# Meeting a basic surface: a minibinder against a *Lysobacter* thioesterase

How does a small protein hold on to a surface that is greasy in one spot, polar in the next and strongly positive beyond that? That is the problem posed by this site on a putative thioesterase domain-containing protein from an unclassified *Lysobacter*. A target helix offers a leucine and a glutamine, then a pair of arginines. A neighboring strand adds more arginine and a lysine, and a loop of small residues sits alongside. A binder has to answer the positive charge while still fitting closely around the uncharged parts.

The structures and the outcomes below all come from computer prediction, judged at the binding interface; nothing here was measured.

Target sequence, which may be one domain of the full protein: MTVEIHPKLLAEFNAMLPLQHMQARVLDYDGRRMRIAAPLAPNLNDKGTAFGGSMASLMTIGGWLLVSQNLMDDTCHPDVFVTESSSHFSRIVTTDMIATVWLAANSFESLALQMHRRGKVRVRTEAKIEGADGITGAVMSAVYAAIIK

Starting minibinder, 85 residues: NEEDIARYEKVLLDEIDEISGKIIKKVLGPDGNKDDADIDELVEFSSDKAKGRMSVSVKIDIEYDGKETIVKYSFWKPYEEFKKQ

A model of the two together, with the target as the first chain:
């Protein structure tokens, strides 16, 4: 099942020049897992395999989109920032990439309640990069701050 | 049971606000003004269906009067506590 990404967020995503250079695109969102795709070719390192910086960037922006999508509504468009992240690169990736991102520990309902009570919330996400073979090449844990403008 | 977990998280959030409120008040002191503080709270829930309980981990980052204080606390409750009515 596919959930529609807010058009404003999709426009913001597509306007980011670094993401354009990586040819990153939103693949889908099922209400729990956000998926971002990018091809290998514009994301090569000096060895001709997937650049770790691109993998980290995809996982980071996936979390930004996941959090923004779920805390944004007609009356609220919070600013979302990554405040810390930790990546582990376990396998060389030699194919096009998919980043998958989800909430580590909370429901969005509880996060929305915190946002409503305080005007801000912090949330941890988890992410992985998979190649075309479905094998995980990298993982990330990241914390985002979401603040009402 | 995902609807139950979300409901348990909401119940726990009320308790978390009470606990954190007391901690923040203590950190600021009797003369402290909450409006002058920058307070960030990371709340993380975990459900362990094998043990039948919800766990909570909270990290409070308080910046006040040029000083940063970080307080962490955790607790757990069995599912039965949410079903007593």
């Amino acid at each position: 099942m596919t959930v529609e990404i807010h058009p404003k967020l999709l426009a913001e995503f597509n306007a980011m020049l670094p993401l354009q250079h990586m040819q990153a695109r939103v693949l889908d969102y099922d209400g729990r897992r956000m998926r971002i795709a990018a091809p290998l070719a514009p994301n090569l390192n000096d060895k001709g395999t997937a650049f770790g910086g691109s993998m980290a960037s995809l996982m980071t922006i996936g979390g930004w989109l996941l959090v923004s999508q779920n805390l944004m509504d007609d009356t609220c468009h919070p600013d979302v920032f990554v405040t810390e992240s930790s990546s582990h690169f376990s396998r060389i990736v030699t194919t096009d990439m998919i980043a998958t991102v989800w909430l580590a520990a909370n429901s969005f309902e509880s996060l929305a309640l915190q946002m409503h009570r305080r005007g801000k919330v912090r949330v941890r996400t988890e992410a992985k990069i998979e190649g075309a073979d479905g094998i995980t090449g990298a993982v990330m844990s990241a914390v985002y701050a979401a603040i009402i403008k | 049971n995902e609807e139950d977990i979300a409901r348990y998280e909401k119940v726990l959030l009320d308790e978390i606000d009470e606990i954190s409120g007391k901690i923040i008040k203590k950190v600021l002191g009797p003369d402290g003004n909450k409006d002058d503080a920058d307070i960030d709270e990371l709340v993380e829930f975990s459900s362990d269906k094998a043990k039948g309980r919800m766990s909570v981990s909270v990290k409070i980052d308080i910046e006040y009067d040029g000083k940063e204080t970080i307080v962490k606390y955790s607790f757990w409750k069995p599912y039965e506590e949410f079903k007593k009515q």

The starting binder met the target with its first helix and first strand. On the helix, E9 reached the target's loop residue S107, L13 lay against L113 and Q114, and D14 and D17 faced R117 and R118. On the strand, D38, D40, E41 and E44 faced the basic residues from R118 to R124, with L42, V43 and F45 between or beside them. Each trial changed the incumbent, the best design so far.

## The loop contact and the first strand

Trial 1 combined E9H on the binder's helix with D38E and L42M on its strand. The trio was inferior by the score, so the incumbent stayed. E9 had hydrogen-bonded to S107 through its side chain; H9 only rested against S110. D38 had formed a salt bridge with K120, which the longer E38 did not keep. M42 still lay against R122 and also reached R124 and V143. The lost polar and charged contacts probably mattered, but the trial cannot divide the blame.

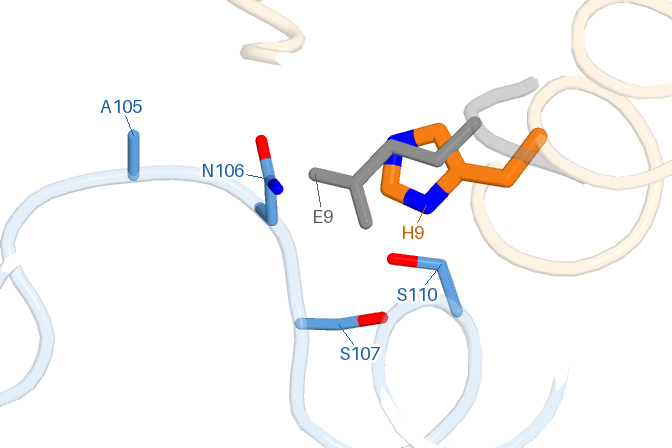
Binder swap E9H near target residues A105, N106, S107 and S110, with the old side chain in gray, the new one in orange and the target in blue. Each close-up shows one of several predicted models, with close polar atoms joined by dashes; the text goes by what most predictions agree on, which may be fewer bonds.

Trial 2 paired V43I, in the middle of strand 1, with E68K on strand 3. Predicted affinity rose, and both swaps were carried forward. I43 kept what V43 had: a hydrogen bond from its backbone to N106 and a side chain set against Q114. The larger aliphatic side chain may fill that space better. K68, like E68 before it, had no lasting contact with the target, so its share is unknown.

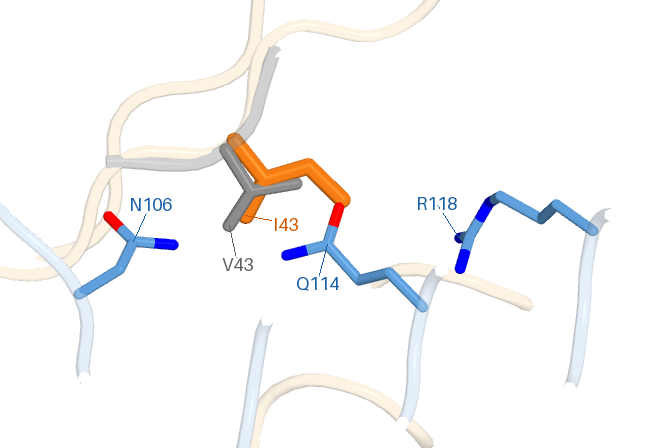
Binder swap V43I beside target residues N106, Q114 and R118.

Trial 3 tested I39Q alone, near the start of strand 1. The modelled interface deteriorated, and I39 was retained. The backbone of residue 39 held its hydrogen bond to K120 in both versions. The losses were elsewhere: L13 against R117, the D40 salt bridge with K120, and the F45 backbone hydrogen bond to N106. Trading an aliphatic side chain for a polar one may have disturbed the strand's setting, though the contacts do not show how.

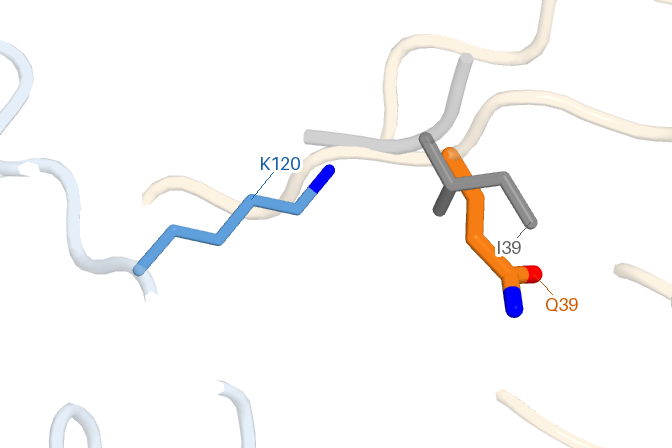
Binder swap I39Q near target residue K120.

## Acids facing arginines

Trial 4 was D17N, a single swap on the helix. It underperformed in silico, leaving the incumbent in place. D17 had bridged both R117 and R118. N17 stayed close, resting against R117 and hydrogen-bonding to R118, but it carries no charge. The likeliest reason for the drop is that a neutral amide answers two arginines less well than an acid does.

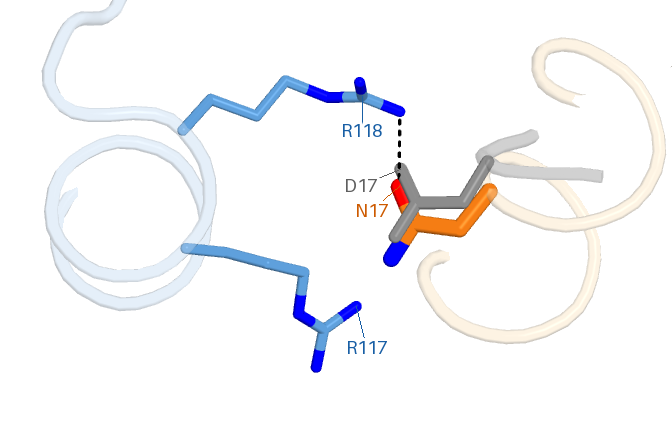
Binder swap D17N facing target residues R117 and R118.

Trial 5 joined E44K on strand 1 to K59G on strand 2. Predicted binding was far weaker, and neither swap was kept. E44 had lain against A105 and R124 and formed a salt bridge with R124, while K59 had only grazed the target's E84. The model gave no reliable placement for either new residue, so there are no new contacts to compare. Putting a lysine where an acid had faced an arginine would be expected to cause repulsion, but K59G may have contributed too.

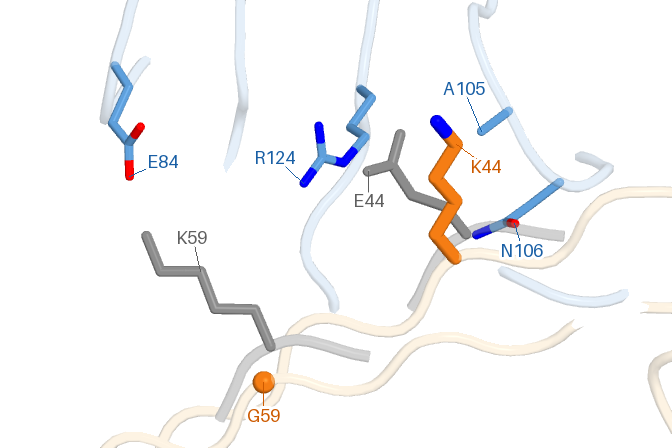
Binder swaps E44K and K59G, with target residues E84, A105, N106 and R124.

## Greasy swaps, charged swaps

Trial 6 was E9V, alone on the helix. It was inferior by the score, and E9 stayed. In the incumbent, the E9 side chain hydrogen-bonded to S107, including its backbone, and to S110, while also touching N106. V9 lay against S110 and L113 instead. Valine's side chain cannot hydrogen-bond, which probably left the two serines without a polar partner. E44 also lost its packing against R124.

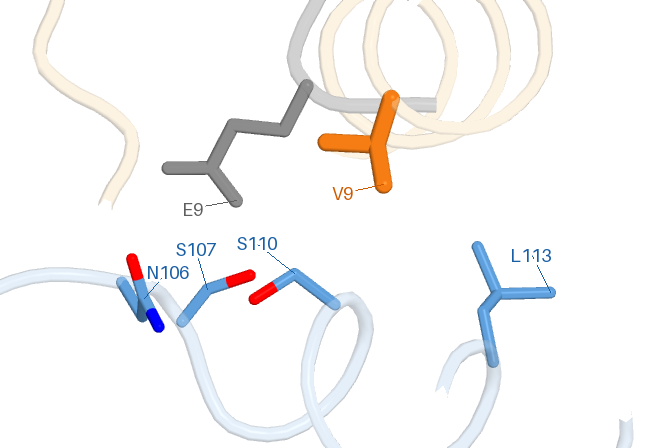
Binder swap E9V near target residues N106, S107, S110 and L113.

Trial 7 made the opposite kind of change on strand 1, L42E. The modelled interface deteriorated badly, and L42 was kept. E42 did gain salt bridges with R122 and R124. What it gave up was L42's contact with V123 and V143, and some of the E9 and E44 contacts went as well. A charged side chain is probably a poor match for a spot that includes two valines, even with arginines in reach.

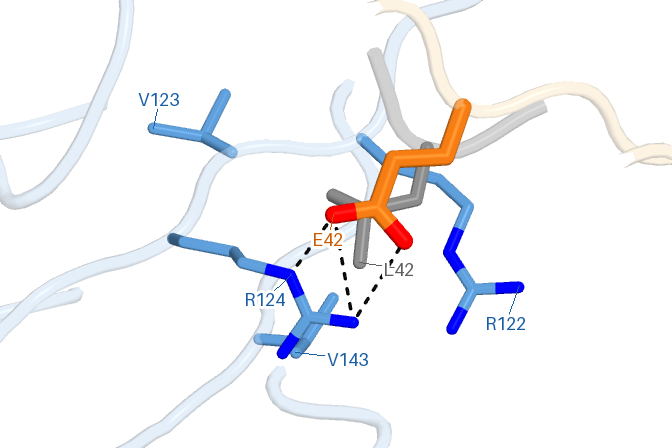
Binder swap L42E among target residues R122, V123, R124 and V143.

## Where the helix meets the arginines

Trial 8 brought back E9H, now with E41Q on strand 1. Predicted affinity fell sharply, so both glutamates remained. H9 kept a hydrogen bond to S107 and its contact with S110, but lost the other polar links. E41 had formed a salt bridge with R118; the uncharged Q41 only brushed R118 and R122. Losing that charge is a plausible cause, though H9 may share it.

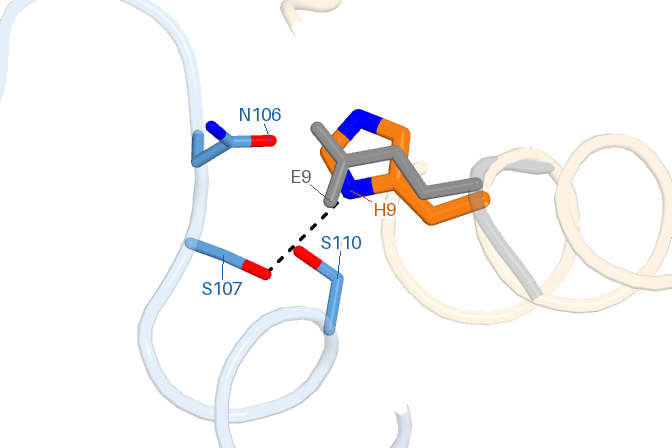
Binder swap E9H near target residues N106, S107 and S110.

Trial 9 put L13V and D17E together on the helix. This pair was far inferior by the score and was dropped. The smaller V13 still met L113 and Q114 but no longer reached R117. E17 kept its negative charge and its bridge to R117, yet lost the one to R118. Side-chain size seems to matter at one or both positions, and the trial cannot say which.

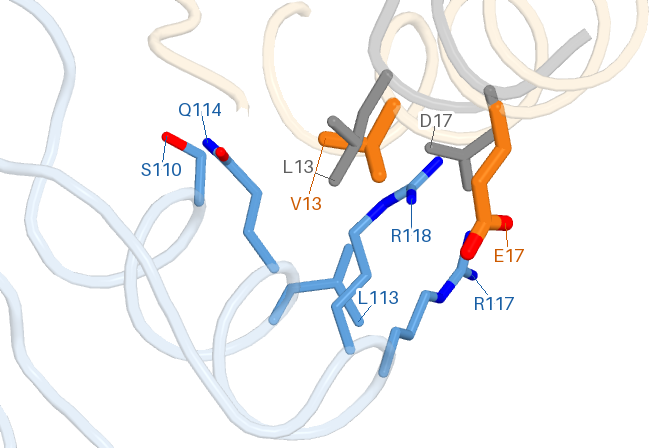
Binder swaps L13V and D17E beside target residues S110, L113, Q114, R117 and R118.

Trial 10 was K10L, by itself on the helix. It underperformed in silico, and K10 stayed. Locally, L10 looked like a gain: K10 had touched only L113, while L10 lay against E109, S110 and L113. Elsewhere, L13 lost R117 and L42 lost V123. Those losses may have outweighed the new packing, but the contacts do not settle it.

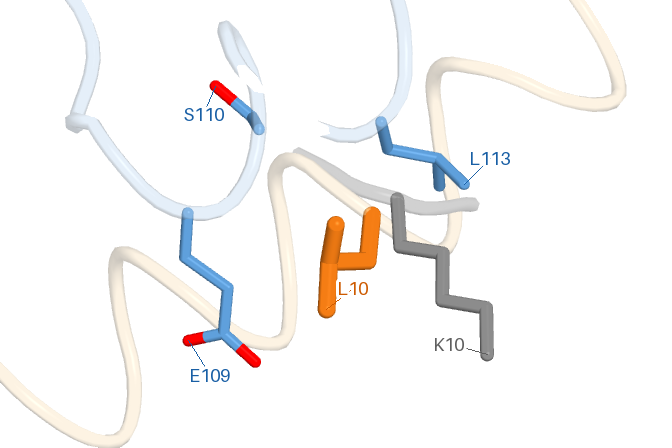
Binder swap K10L near target residues E109, S110 and L113.

Trial 11 gathered E41S and S46R on strand 1 with K49P in the loop that follows. Predicted binding was much weaker, and none of the three was adopted. E41 had bridged R118, whereas S46 and K49 had no stable contact with the target. None of the new residues was placed reliably. Serine cannot supply the charge that R118 had been paired with, but the proline or the arginine may be just as responsible.

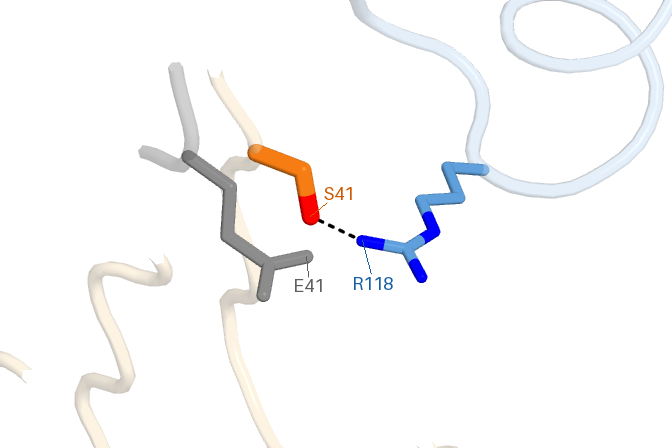
Binder swap E41S facing target residue R118.

## The end of the strand

Trial 12 combined V11I on the helix, S46R at the end of strand 1 and K51R in the loop. The modelled interface improved, and all three swaps joined the incumbent. R46 now rested against A105, where S46 had made no stable contact. Next to it, F45 formed a backbone-to-backbone hydrogen bond with N106. Residues 11 and 51 had no steady target contact before or after. R46's greater reach may have helped, but the trial does not isolate it.

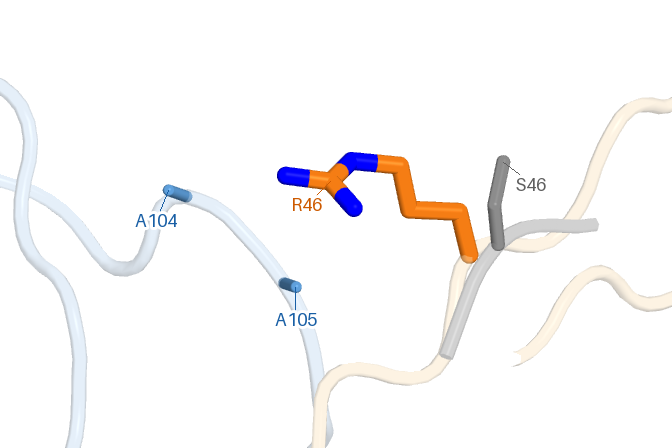
Binder swap S46R near target residues A104 and A105.

## Back to the serines

Trial 13 paired A6V with E9D, both on the helix. Predicted affinity dropped steeply, and the incumbent held. V6 only grazed E109, much as A6 had grazed S107 and E109. D9 kept its charge but hydrogen-bonded only to S110, losing S107. Aspartate is one carbon shorter than glutamate, which may explain the lost reach. A new salt bridge between the binder's D61 and R122 did not make up the difference.

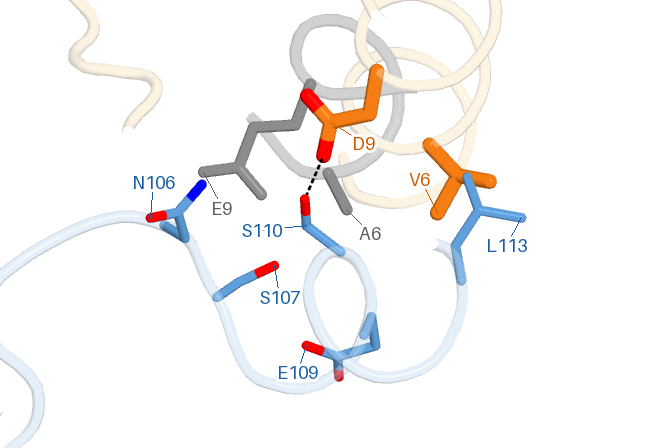
Binder swaps E9D and A6V near target residues N106, S107, E109, S110 and L113.

Trial 14 tried E9D again, this time with I43T on strand 1. The result was far inferior by the score, and both original residues stayed. D9 now hydrogen-bonded to S107 and lay against S110, again a thinner set of contacts than E9 made. T43 kept the backbone hydrogen bond to N106 but lost the contact with Q114. Smaller side chains at both positions probably left contacts unmade, in proportions the trial cannot separate.

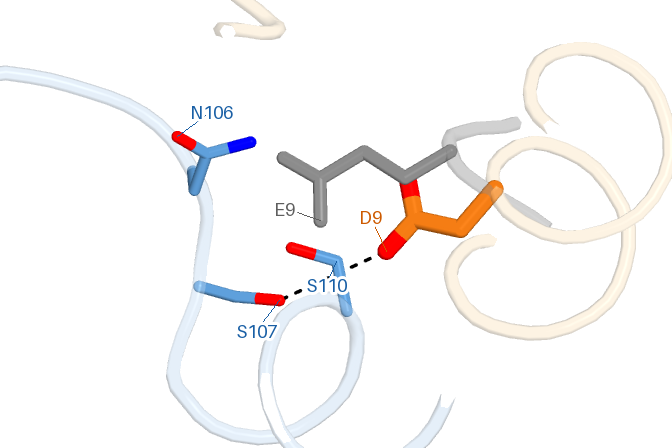
Binder swap E9D near target residues N106, S107 and S110.

Trial 15 placed E41R and F45Y together on strand 1. They greatly underperformed in silico, so neither went forward. E41 had bridged R118, and F45 had lain against S110 while its backbone bonded to N106. Neither new side chain could be placed reliably. An arginine facing R118 would be expected to repel it, but the tyrosine's added hydroxyl could also have hurt.

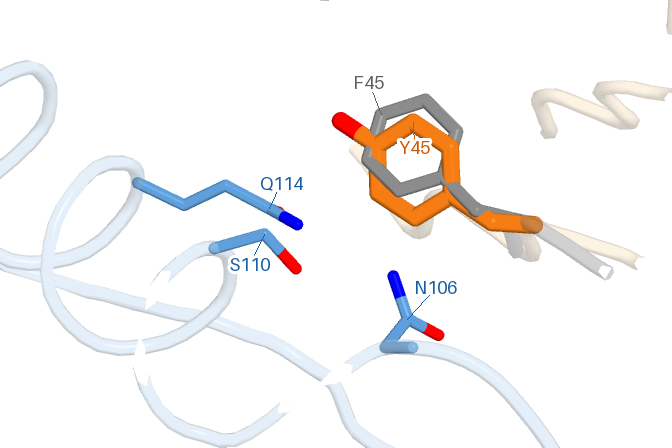
Binder swap F45Y, laid onto the earlier design's pose, near target residues N106, S110 and Q114.

Trial 16 joined E9G on the helix to E41L on the strand. Predicted binding weakened greatly, and both glutamates were kept. Again, the model placed neither new residue reliably. Glycine has no side chain with which to reach S107 and S110, and leucine has no charge to offer R118. Either loss could account for the result.

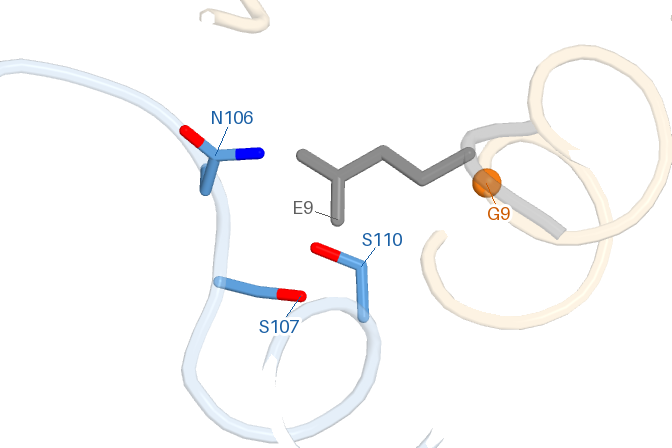
Binder swap E9G, laid onto the earlier design's pose, near target residues N106, S107 and S110.

Trial 17 changed K10S and L13Y on the helix together with I43Y on the strand. The modelled interface was far worse, and the incumbent was unchanged. K10 had touched L113 while sitting near the like-charged R117; L13 had rested against L113, Q114 and R117; and I43 had met Q114. No replacement was reliably placed. Two bulky, aromatic tyrosines may not fit where aliphatic side chains had, but K10S clouds the reading.

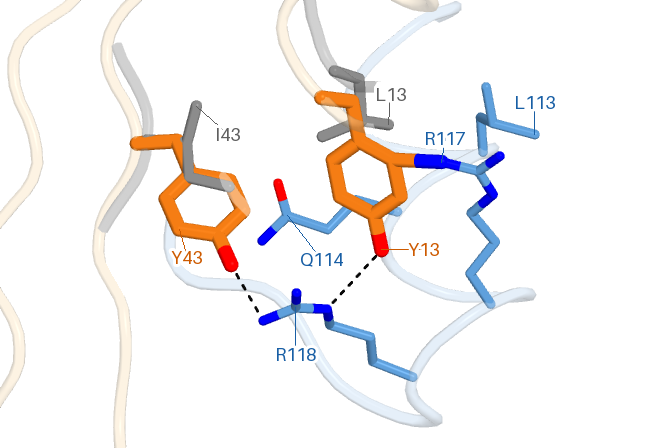
Binder swaps L13Y and I43Y near target residues L113, Q114, R117 and R118.

## Beside the contact face

Trial 18 was I16V, a lone swap on the helix next to D17. It was far superior by the score and became the incumbent. The contacts do not explain this. I16 had no stable contact with the target, and V16 only grazed R118. L42 even lost its touch on V123, and R46 came near the like-charged R124. The slightly smaller side chain may let the helix sit better, but that is a guess.

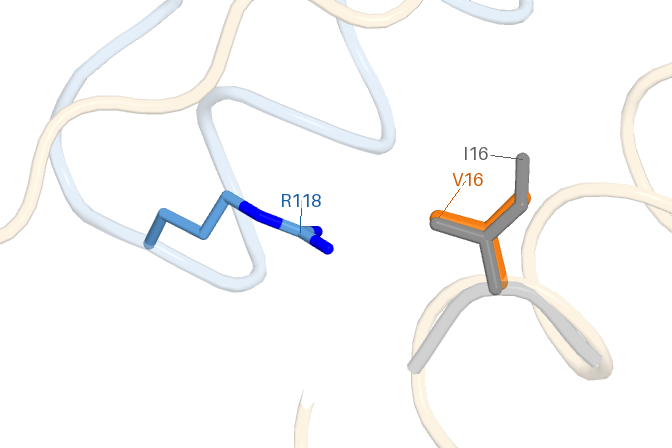
Binder swap I16V near target residue R118.

Trial 19 assembled E9F and D17E on the helix with D38A on the strand. Predicted affinity fell far below the incumbent's, and all three were rejected. F9 lay against S107, E109 and S110 but made no hydrogen bonds. E17 bridged R117 and not R118, and A38 lost the salt bridge with K120. Contacts regained by L42 and F45 did not compensate. The shared theme is lost polar and charged pairing, though no single swap can be blamed.

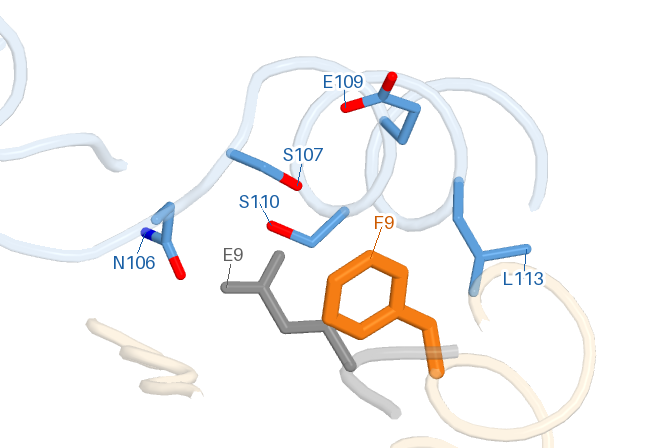
Binder swap E9F near target residues N106, S107, E109, S110 and L113.

The best design overall was therefore the one from trial 18, predicted to be far better than the start. It carries V11I, I16V, V43I, S46R, K51R and E68K.

Best design: NEEDIARYEKILLDEVDEISGKIIKKVLGPDGNKDDADIDELIEFRSDKARGRMSVSVKIDIEYDGKKTIVKYSFWKPYEEFKKQ

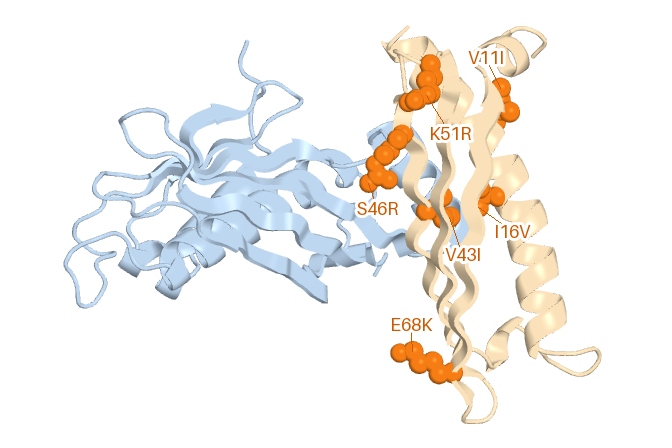
The whole complex, with the target in pale blue, the binder in pale orange and the side chains that differ from the start as orange spheres.

## What this target wants from a binder

The predictions favor acids facing the basic residues. At position 17, aspartate can bridge both R117 and R118; asparagine alone was worse, and glutamate did poorly in both combinations that included it. At 41, every replacement for glutamate, whether neutral or positive, came with a large drop, though always alongside other swaps. D38 opposite K120 and E44 opposite R124 look worth keeping, on similarly mixed evidence.

Position 9 favors a side chain that is both long enough and polar enough to reach S107 and S110. Glutamate outscored every alternative tried, but only valine was tested alone.

Between the charges, the predictions favor aliphatic side chains: leucine at 13 and 42, and isoleucine at 39 and 43. The single swaps I39Q and L42E support this most directly; the evidence at 13 and 43 comes only from combinations. K10 is also better left alone, even though leucine there touched more of the target.

What to avoid, then, is placing positive charge opposite the arginines, trading E9's hydrogen bonds for greasy contact, or putting a charge at 42 just because arginines are near. R46 is a caution against making the first rule absolute: it arrived in a winning combination and sits by A105, yet ends up close to R124. And I16V, the clearest single gain, barely involves the target at all, so residues beside the interface deserve testing too.